Biochemist: The target is a STAS-like domain-containing protein from Bacillales.

Target sequence: MDGRLLIVKDEVDSISFNRDGDVIFDLIFSAFKRNEKVIVSFEDIYAVNTSFVNSAFIELLEFFSFEEIMKNLKFINSTKQINSTIIKRFKTEVAEKEKLQTT

Starting nanobody, numbered sequentially along its chain: QVQLVESGGGLVQAGGSLRLSCAASGSDISINALGWYRQAPGKQRELVAAITILGSTKYADSVKGRFTISRDNAKNTVYLQMNSLKPGDTAVYYCNLLRKLRGQRYDYWGQGTQVTVSS

Predicted complex (target, then binder):
């Protein structure tokens, strides 16, 4: 196994609000600053909303490239809904950032 | 507090080179995202070059192949090497440091250094 395990249910009381995502973000950000990979576990969680996803993961794009995030961040014990929500938000945000960069 | 001080600007002939420096204090650049932006008269500030915390770089299309961003963590300094300068590169150049602390994002700017490219 390569990376630091982060179990979402152990770190936050709920996953409904931006501040819940900020907790997860801070843990990932701290690990990335130490050049450590992170494995995020959604054990006992079967859906997330865009607010949590934005705060926890999408905000990483302000500090890291998408390629760096994909290399250093992995998800386990996830569901199709969680994966779809995360992927959709990253695709949208990457496309928006490329638009601003080219103009 | 965090302070950024740019230097190395000036007047240069087209085709020439300049190296901009940005000395940071109050924050370790090795754990922050860094960039160079520029603003020409009557235009919006635009990204020129950026370097991520993990070292990936990106450049505006207009400067690719001519400009290089780099950093020296020991000197807490970020650089912009500008080669093959054109009159269109004339602008005030700003250093930028993006910091995340306790869930808050802080965006720091220097005062800018003028680069003027004459034909």
């Amino acid at each position: 196994m390569d990376g630091r395990l982060l179990i979402v249910k152990d770190e936050v009381d709920s996953i409904s609000f931006n501040r819940d995502g900020d907790v997860i973000f801070d843990l990932i950000f701290s690990a990335f600053k130490r050049n450590e990979k992170v494995i995020v576990s959604f054990e006992d969680i079967y859906a997330v909303n865009t607010s949590f996803v934005n705060s926890a993961f999408i905000e990483l794009l302000e500090f890291f490239s998408f390629e760096e995030i994909m290399k250093n961040l992995k998800f386990i014990n996830s569901t199709k809904q969680i994966n779809s929500t995360i992927i959709k938000r990253f695709k949208t945000e990457v496309a928006e950032k490329e638009k601003l960069q080219t103009t | 507090q965090v302070q950024l001080v740019e230097s190395g600007g000036g007047l240069v002939q087209a085709g020439g080179s300049l190296r901009l420096s940005c000395a940071a204090s109050g924050s370790d650049i090795s754990i922050n995202a860094l960039g160079w932006y520029r603003q020409a008269p009557g235009k919006q500030r635009e990204l020129v070059a950026a370097i991520t915390i993990l070292g990936s770089t990106k450049y505006a299309d207009s400067v690719k192949g001519r400009f290089t961003i780099s950093r020296d963590n020991a000197k807490n300094t970020v650089y912009l090497q500008m080669n093959s300068l054109k009159p269109g590169d004339t602008a005030v150049y700003y250093c930028n440091l993006l910091r995340k602390l306790r869930g808050q994002r802080y965006d720091y700017w220097g005062q800018g250094t003028q680069v003027t490219v004459s034909s």

Structural biologist: Every structure and every effect on binding here comes from computational prediction, not from measurement.

Biochemist: What does K100N, in the binder's CDR3, do?

Structural biologist: Computed binding goes down. The lysine lies against the target's F25 and F63, but the asparagine variant cannot be placed reliably, so there are no new contacts to compare. The starting design remains the template, the best design so far, on which each step builds.

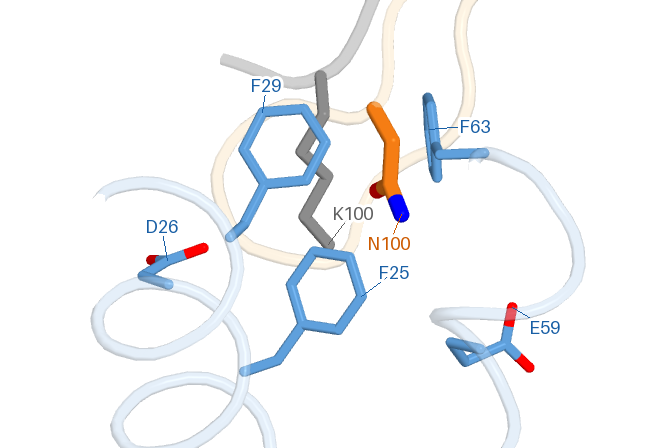
K100N, with the variant laid onto the earlier pose, showing the old side chain in gray, the new one in orange and target residues F25, D26, F29, E59 and F63 in blue. Dashes in these pictures mark polar contacts in a single prediction; the description keeps to bonds found in a majority of the models.

Biochemist: What about N32S in CDR1?

Structural biologist: It is predicted to be advantageous and enters the template. Neither asparagine nor serine makes a consistent contact with the target, and elsewhere the binder's S56 loses a hydrogen bond to the target's E68. The contacts do not explain the gain.

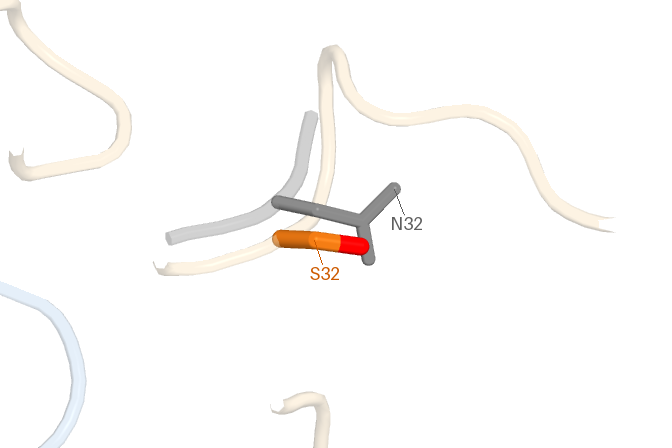
N32S, with no target residue near enough to draw.

Biochemist: How does K58R in CDR2 fare?

Structural biologist: Computed binding stays about level. Lysine only grazes the target's K97, whereas arginine rests against the target's Q101 and hydrogen-bonds to it. That contact brings no evident benefit, and the template keeps K58.

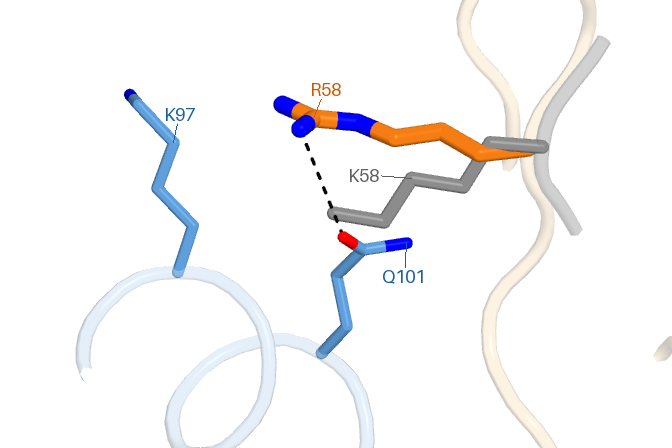
K58R beside target residues K97 and Q101.

Biochemist: And R99L together with L101A, both in CDR3?

Structural biologist: The pair is predicted to be tolerated, with no real change, and is not carried forward. Binder position 99 just brushes the target's F63 as either residue, and position 101 has no lasting contact before or after. Both seem peripheral to the interface.

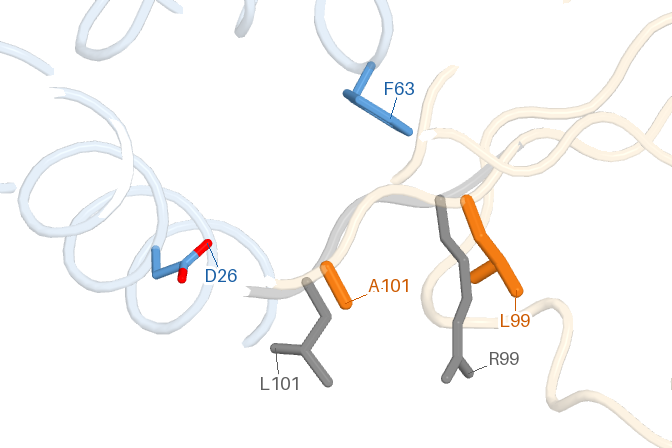
R99L and L101A with target residues D26 and F63.

Biochemist: What happens with L98K in CDR3?

Structural biologist: The modelled interface improves, and K98 joins the template. Leucine sits against the target's F63, while lysine makes only glancing contact with that ring and the neighboring E62. A positive charge may suit the nearby glutamate, although no salt bridge appears at this step.

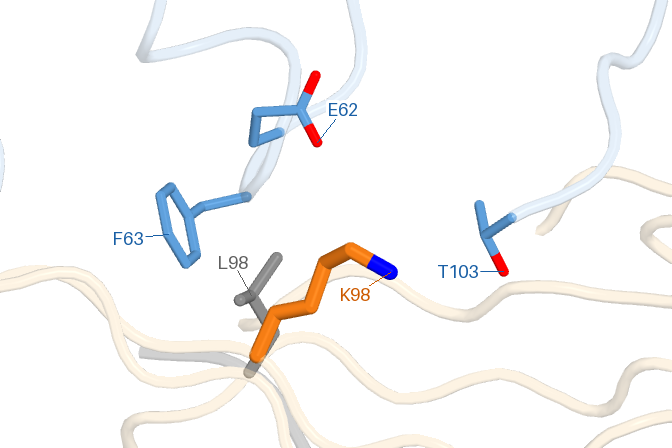
L98K with target residues E62, F63 and T103.

Biochemist: What does Y59D in CDR2 do?

Structural biologist: It is predicted to be damaging, so Y59 stays. Neither residue steadily touches the target, but the binder's T52 loses its packing against the target's F63. The effect may be indirect, with the tyrosine helping to hold CDR2 in position.

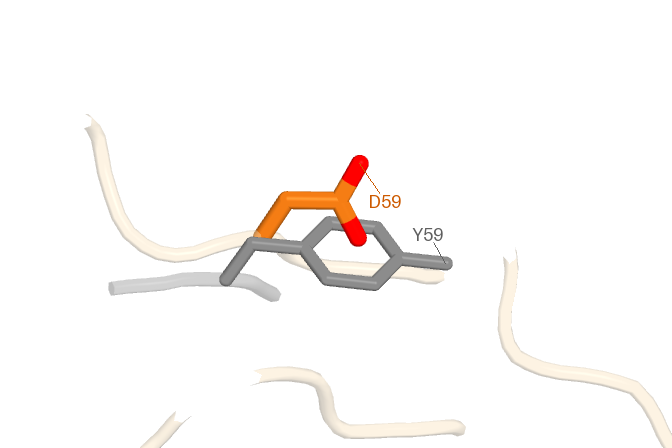
Y59D, with no target residue close enough to show.

Biochemist: How about A33T in CDR1?

Structural biologist: The modelled interface deteriorates, and the template keeps alanine. Both residues lie against the target's F63, and threonine adds a hydrogen bond to its backbone. Perhaps a branched, polar side chain fits this spot less comfortably than a methyl group, but the contacts alone do not show why.

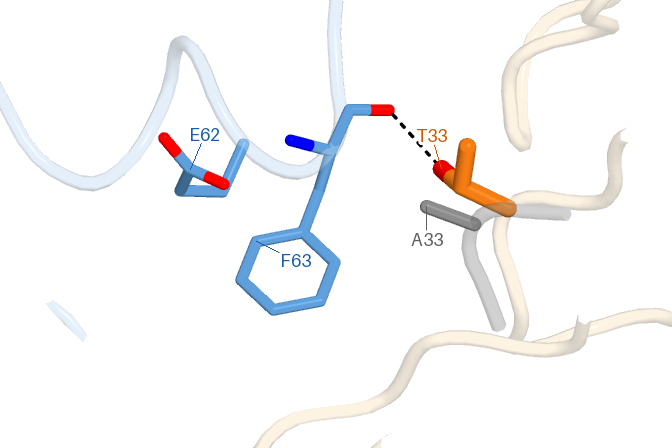
A33T next to target residues E62 and F63.

Biochemist: What does K100N do on the present template?

Structural biologist: Computed binding goes up, and N100 is carried forward. The lysine here forms salt bridges with the target's D22 and E59 and leans on F25 and F63. Asparagine gives up those bridges, keeps both rings, reaches the target's F29 and hydrogen-bonds to D26. Elsewhere, the binder's I53, L54 and K98 gain packing against the target's K33, N35 and E62, respectively.

The same substitution is predicted to be damaging in the starting design, which differs from this template only in lacking N32S and L98K. Its value therefore depends on the background. The shorter side chain may let the loops settle closer once those substitutions are present, though their roles cannot be separated.

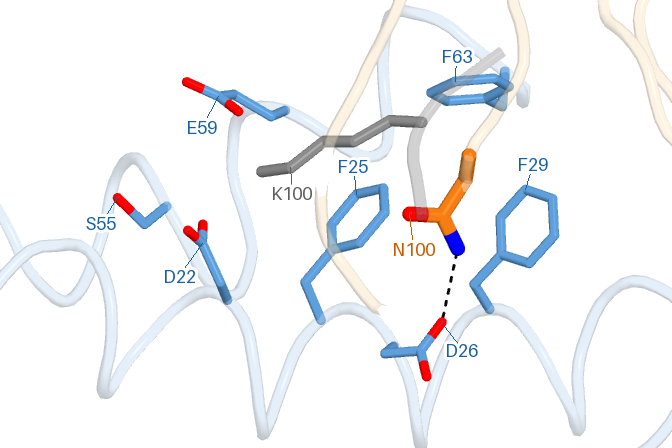
K100N among target residues D22, F25, D26, F29, S55, E59 and F63.

Biochemist: And K98F in CDR3?

Structural biologist: Computed binding goes down sharply, so K98 stays. In this template the lysine lies along the target's E62 and F63 and forms a salt bridge with E62. The phenylalanine variant has no dependable placement. It cannot supply the charge, and its rigid ring may fit poorly where leucine and lysine are both accommodated.

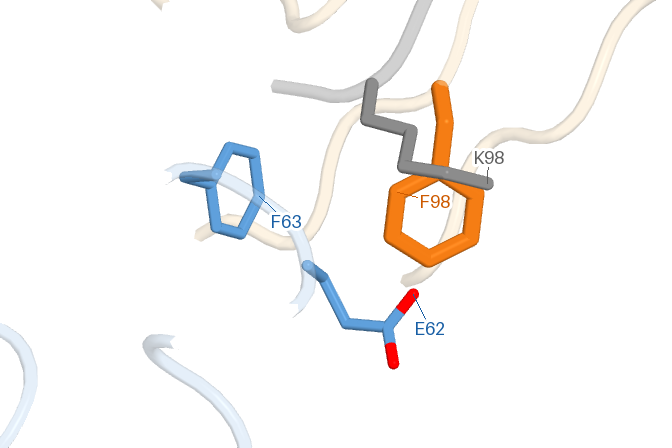
K98F with target residues E62 and F63.

Biochemist: What comes of I31L in CDR1?

Structural biologist: It is predicted to be damaging and is left behind. Both isomers merely skim the target's F29 and K33, so the contacts offer no explanation.

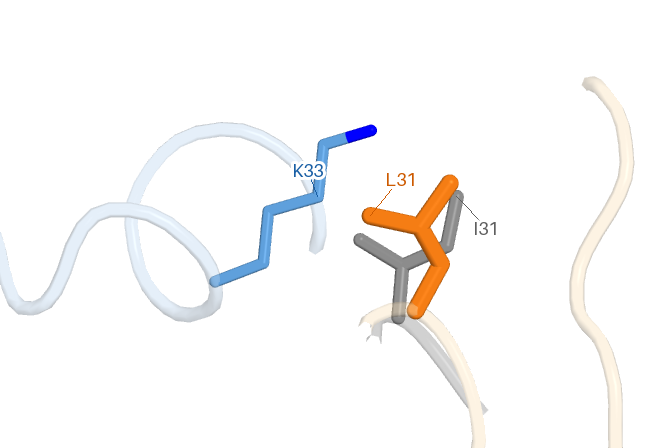
I31L near target residue K33.

Biochemist: How does I53Y in CDR2 turn out?

Structural biologist: The modelled interface deteriorates badly, and I53 stays. Tyrosine keeps the isoleucine's contacts with the target's F29, K33, F63 and F64, including a hydrogen bond between its own backbone and that of F63. However, the binder shifts. Its S56 gains a hydrogen bond to the target's E68, while its L47, T52 and L54 come away from the target's Q101, F63 and N35, respectively. The large ring probably fits only by displacing the rest of the binder.

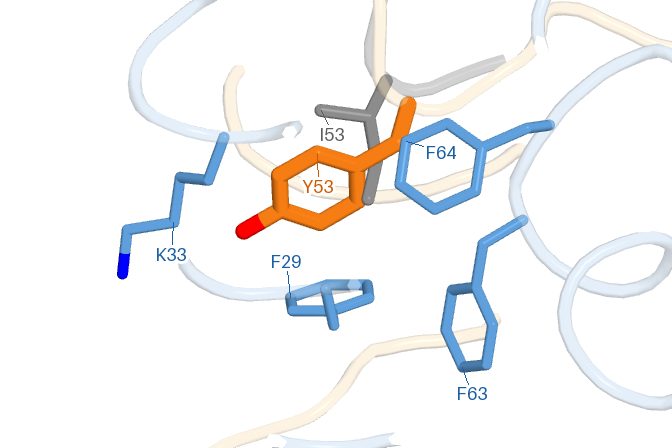
I53Y with target residues F29, K33, F63 and F64.

Biochemist: What about R105Y in CDR3?

Structural biologist: Computed binding goes down, so the template retains R105. Arginine forms salt bridges with the target's D22 and E59, rests on F25, E59 and F63, and hydrogen-bonds to the backbone of S55. Tyrosine only packs, against the target's E59, E62 and F63, and the binder's K98 also loses its salt bridge to E62. This acidic patch appears to prefer a charged hydrogen-bond donor to a neutral ring.

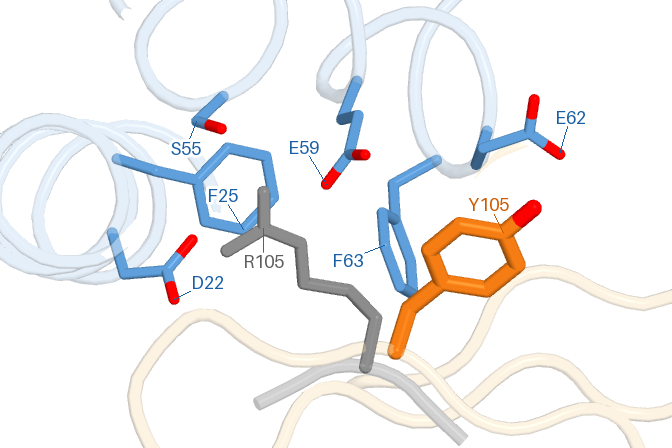
R105Y among target residues D22, F25, S55, E59, E62 and F63.

Biochemist: What happens when I53T in CDR2 is combined with N100G in CDR3?

Structural biologist: Together they are predicted to be severely damaging, and neither is kept. Threonine retains the backbone hydrogen bond to the target's F63 and adds another, but of the isoleucine's packing partners only F64 remains. Glycine loses the asparagine's hold on the target's F25, D26 and F29 and scarcely reaches F63. The binder's T52 and K98 also stop packing against F63, and its L54 leaves the target's N35. Uncovering the aromatic patch is a plausible cause, but the blame cannot be divided between the substitutions.

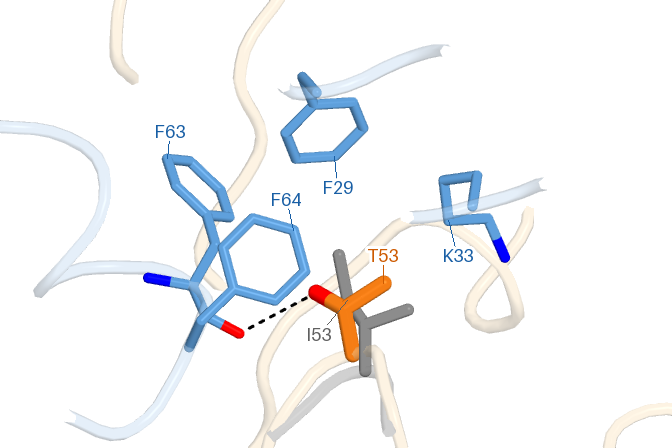
I53T with target residues F29, K33, F63 and F64.

Biochemist: And K58Y in CDR2?

Structural biologist: Computed binding goes down steeply, and K58 stays. The lysine here rests against the target's Q101, while the tyrosine variant yields no trustworthy arrangement of the complex. Since arginine is predicted to be tolerated on an earlier template, this position may favor a flexible, positive side chain.

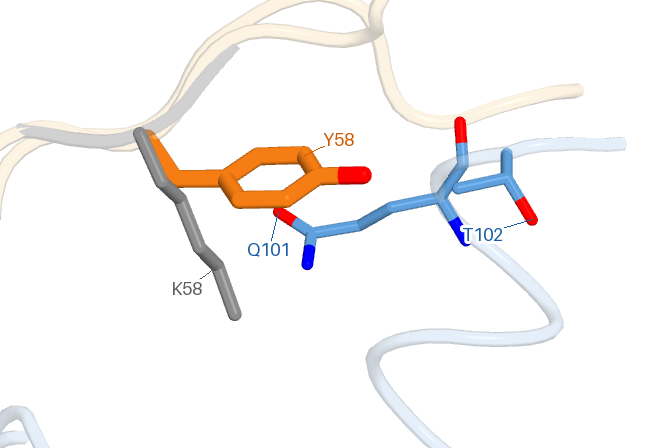
K58Y, with the variant laid onto the earlier pose, beside target residues Q101 and T102.

Biochemist: What does S56R, in the same loop, do?

Structural biologist: It is predicted to be highly damaging, so serine remains. S56 hydrogen-bonds through its backbone to the target's E68, and with arginine the binder's position becomes uncertain. A nearby glutamate is evidently not enough to make arginine suitable, possibly because there is little room.

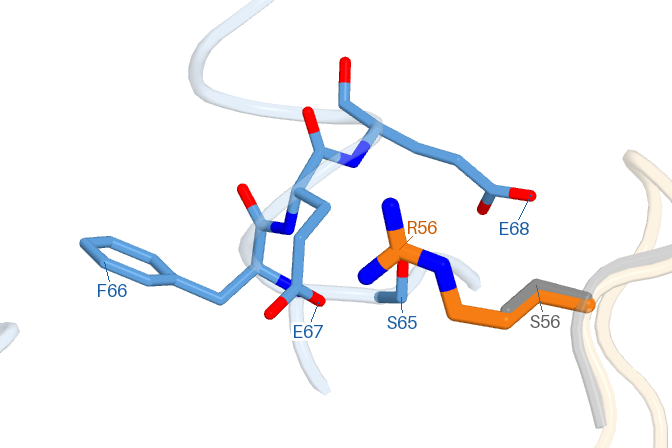
S56R, with the variant laid onto the earlier pose, near target residues S65, F66, E67 and E68.

Biochemist: How about I31D in CDR1 with I53V in CDR2?

Structural biologist: The modelled interface improves, and both enter the template. Where I31 hardly meets the target, aspartate lies against the target's K33 and forms a salt bridge with it. Valine gives up the contact that I53 makes with K33 but still covers the target's F29, F63 and F64 and keeps the backbone hydrogen bond to F63. The binder's L47 and K58 lose contact with the target's Q101, and its L54 with N35. The pair may work by giving K33 a charged partner while keeping a hydrophobic side chain on the rings, though neither substitution is tested alone.

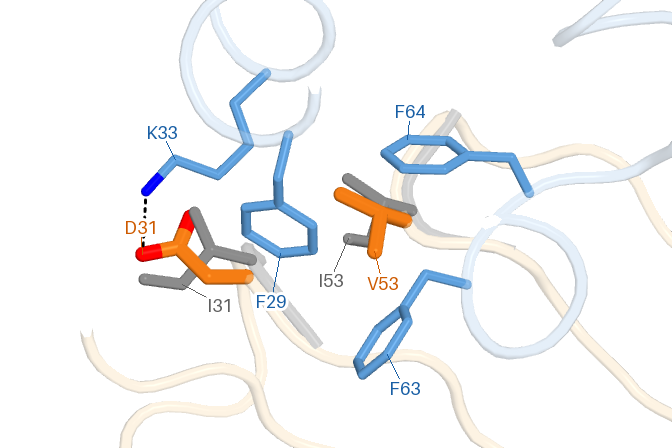
I31D and I53V with target residues F29, K33, F63 and F64.

Biochemist: Which design is best overall?

Structural biologist: The current template, carrying I31D, N32S, I53V, L98K and K100N. Its computed binding is far above that of the starting design, and its interface is predicted with confidence.

Final sequence: QVQLVESGGGLVQAGGSLRLSCAASGSDISDSALGWYRQAPGKQRELVAAITVLGSTKYADSVKGRFTISRDNAKNTVYLQMNSLKPGDTAVYYCNLKRNLRGQRYDYWGQGTQVTVSS

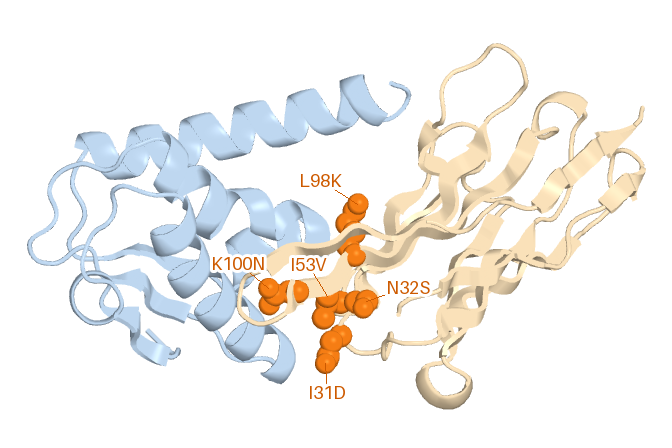
The whole final complex, with the target in pale blue, the binder in pale orange and the side chains that differ from the start as orange spheres.

Biochemist: So what does this target want from a binder?

Structural biologist: The predictions favor covering its aromatic patch of F25, F29, F63 and F64 while pairing with the charges around it. On the patch, that means compact binder residues: alanine at 33, threonine at 52, a branched hydrophobic residue such as valine at 53 and, with S32 and K98 present, asparagine at 100, which also hydrogen-bonds to the target's D26.

Around the patch, they favor the binder's R105 facing the target's D22 and E59, its K98 facing E62 and, alongside V53, its D31 facing K33. The target's E68 takes a hydrogen bond from the binder's T52 and packing from L54 and a small S56.

They argue against aromatic rings at binder positions 53, 58, 98 and 105, threonine at 33, arginine at 56, leucine at 31, aspartate at 59, and trimming 53 and 100 together to threonine and glycine. An added hydrogen bond does not by itself raise computed binding, and a substitution is best judged in the template that will carry it.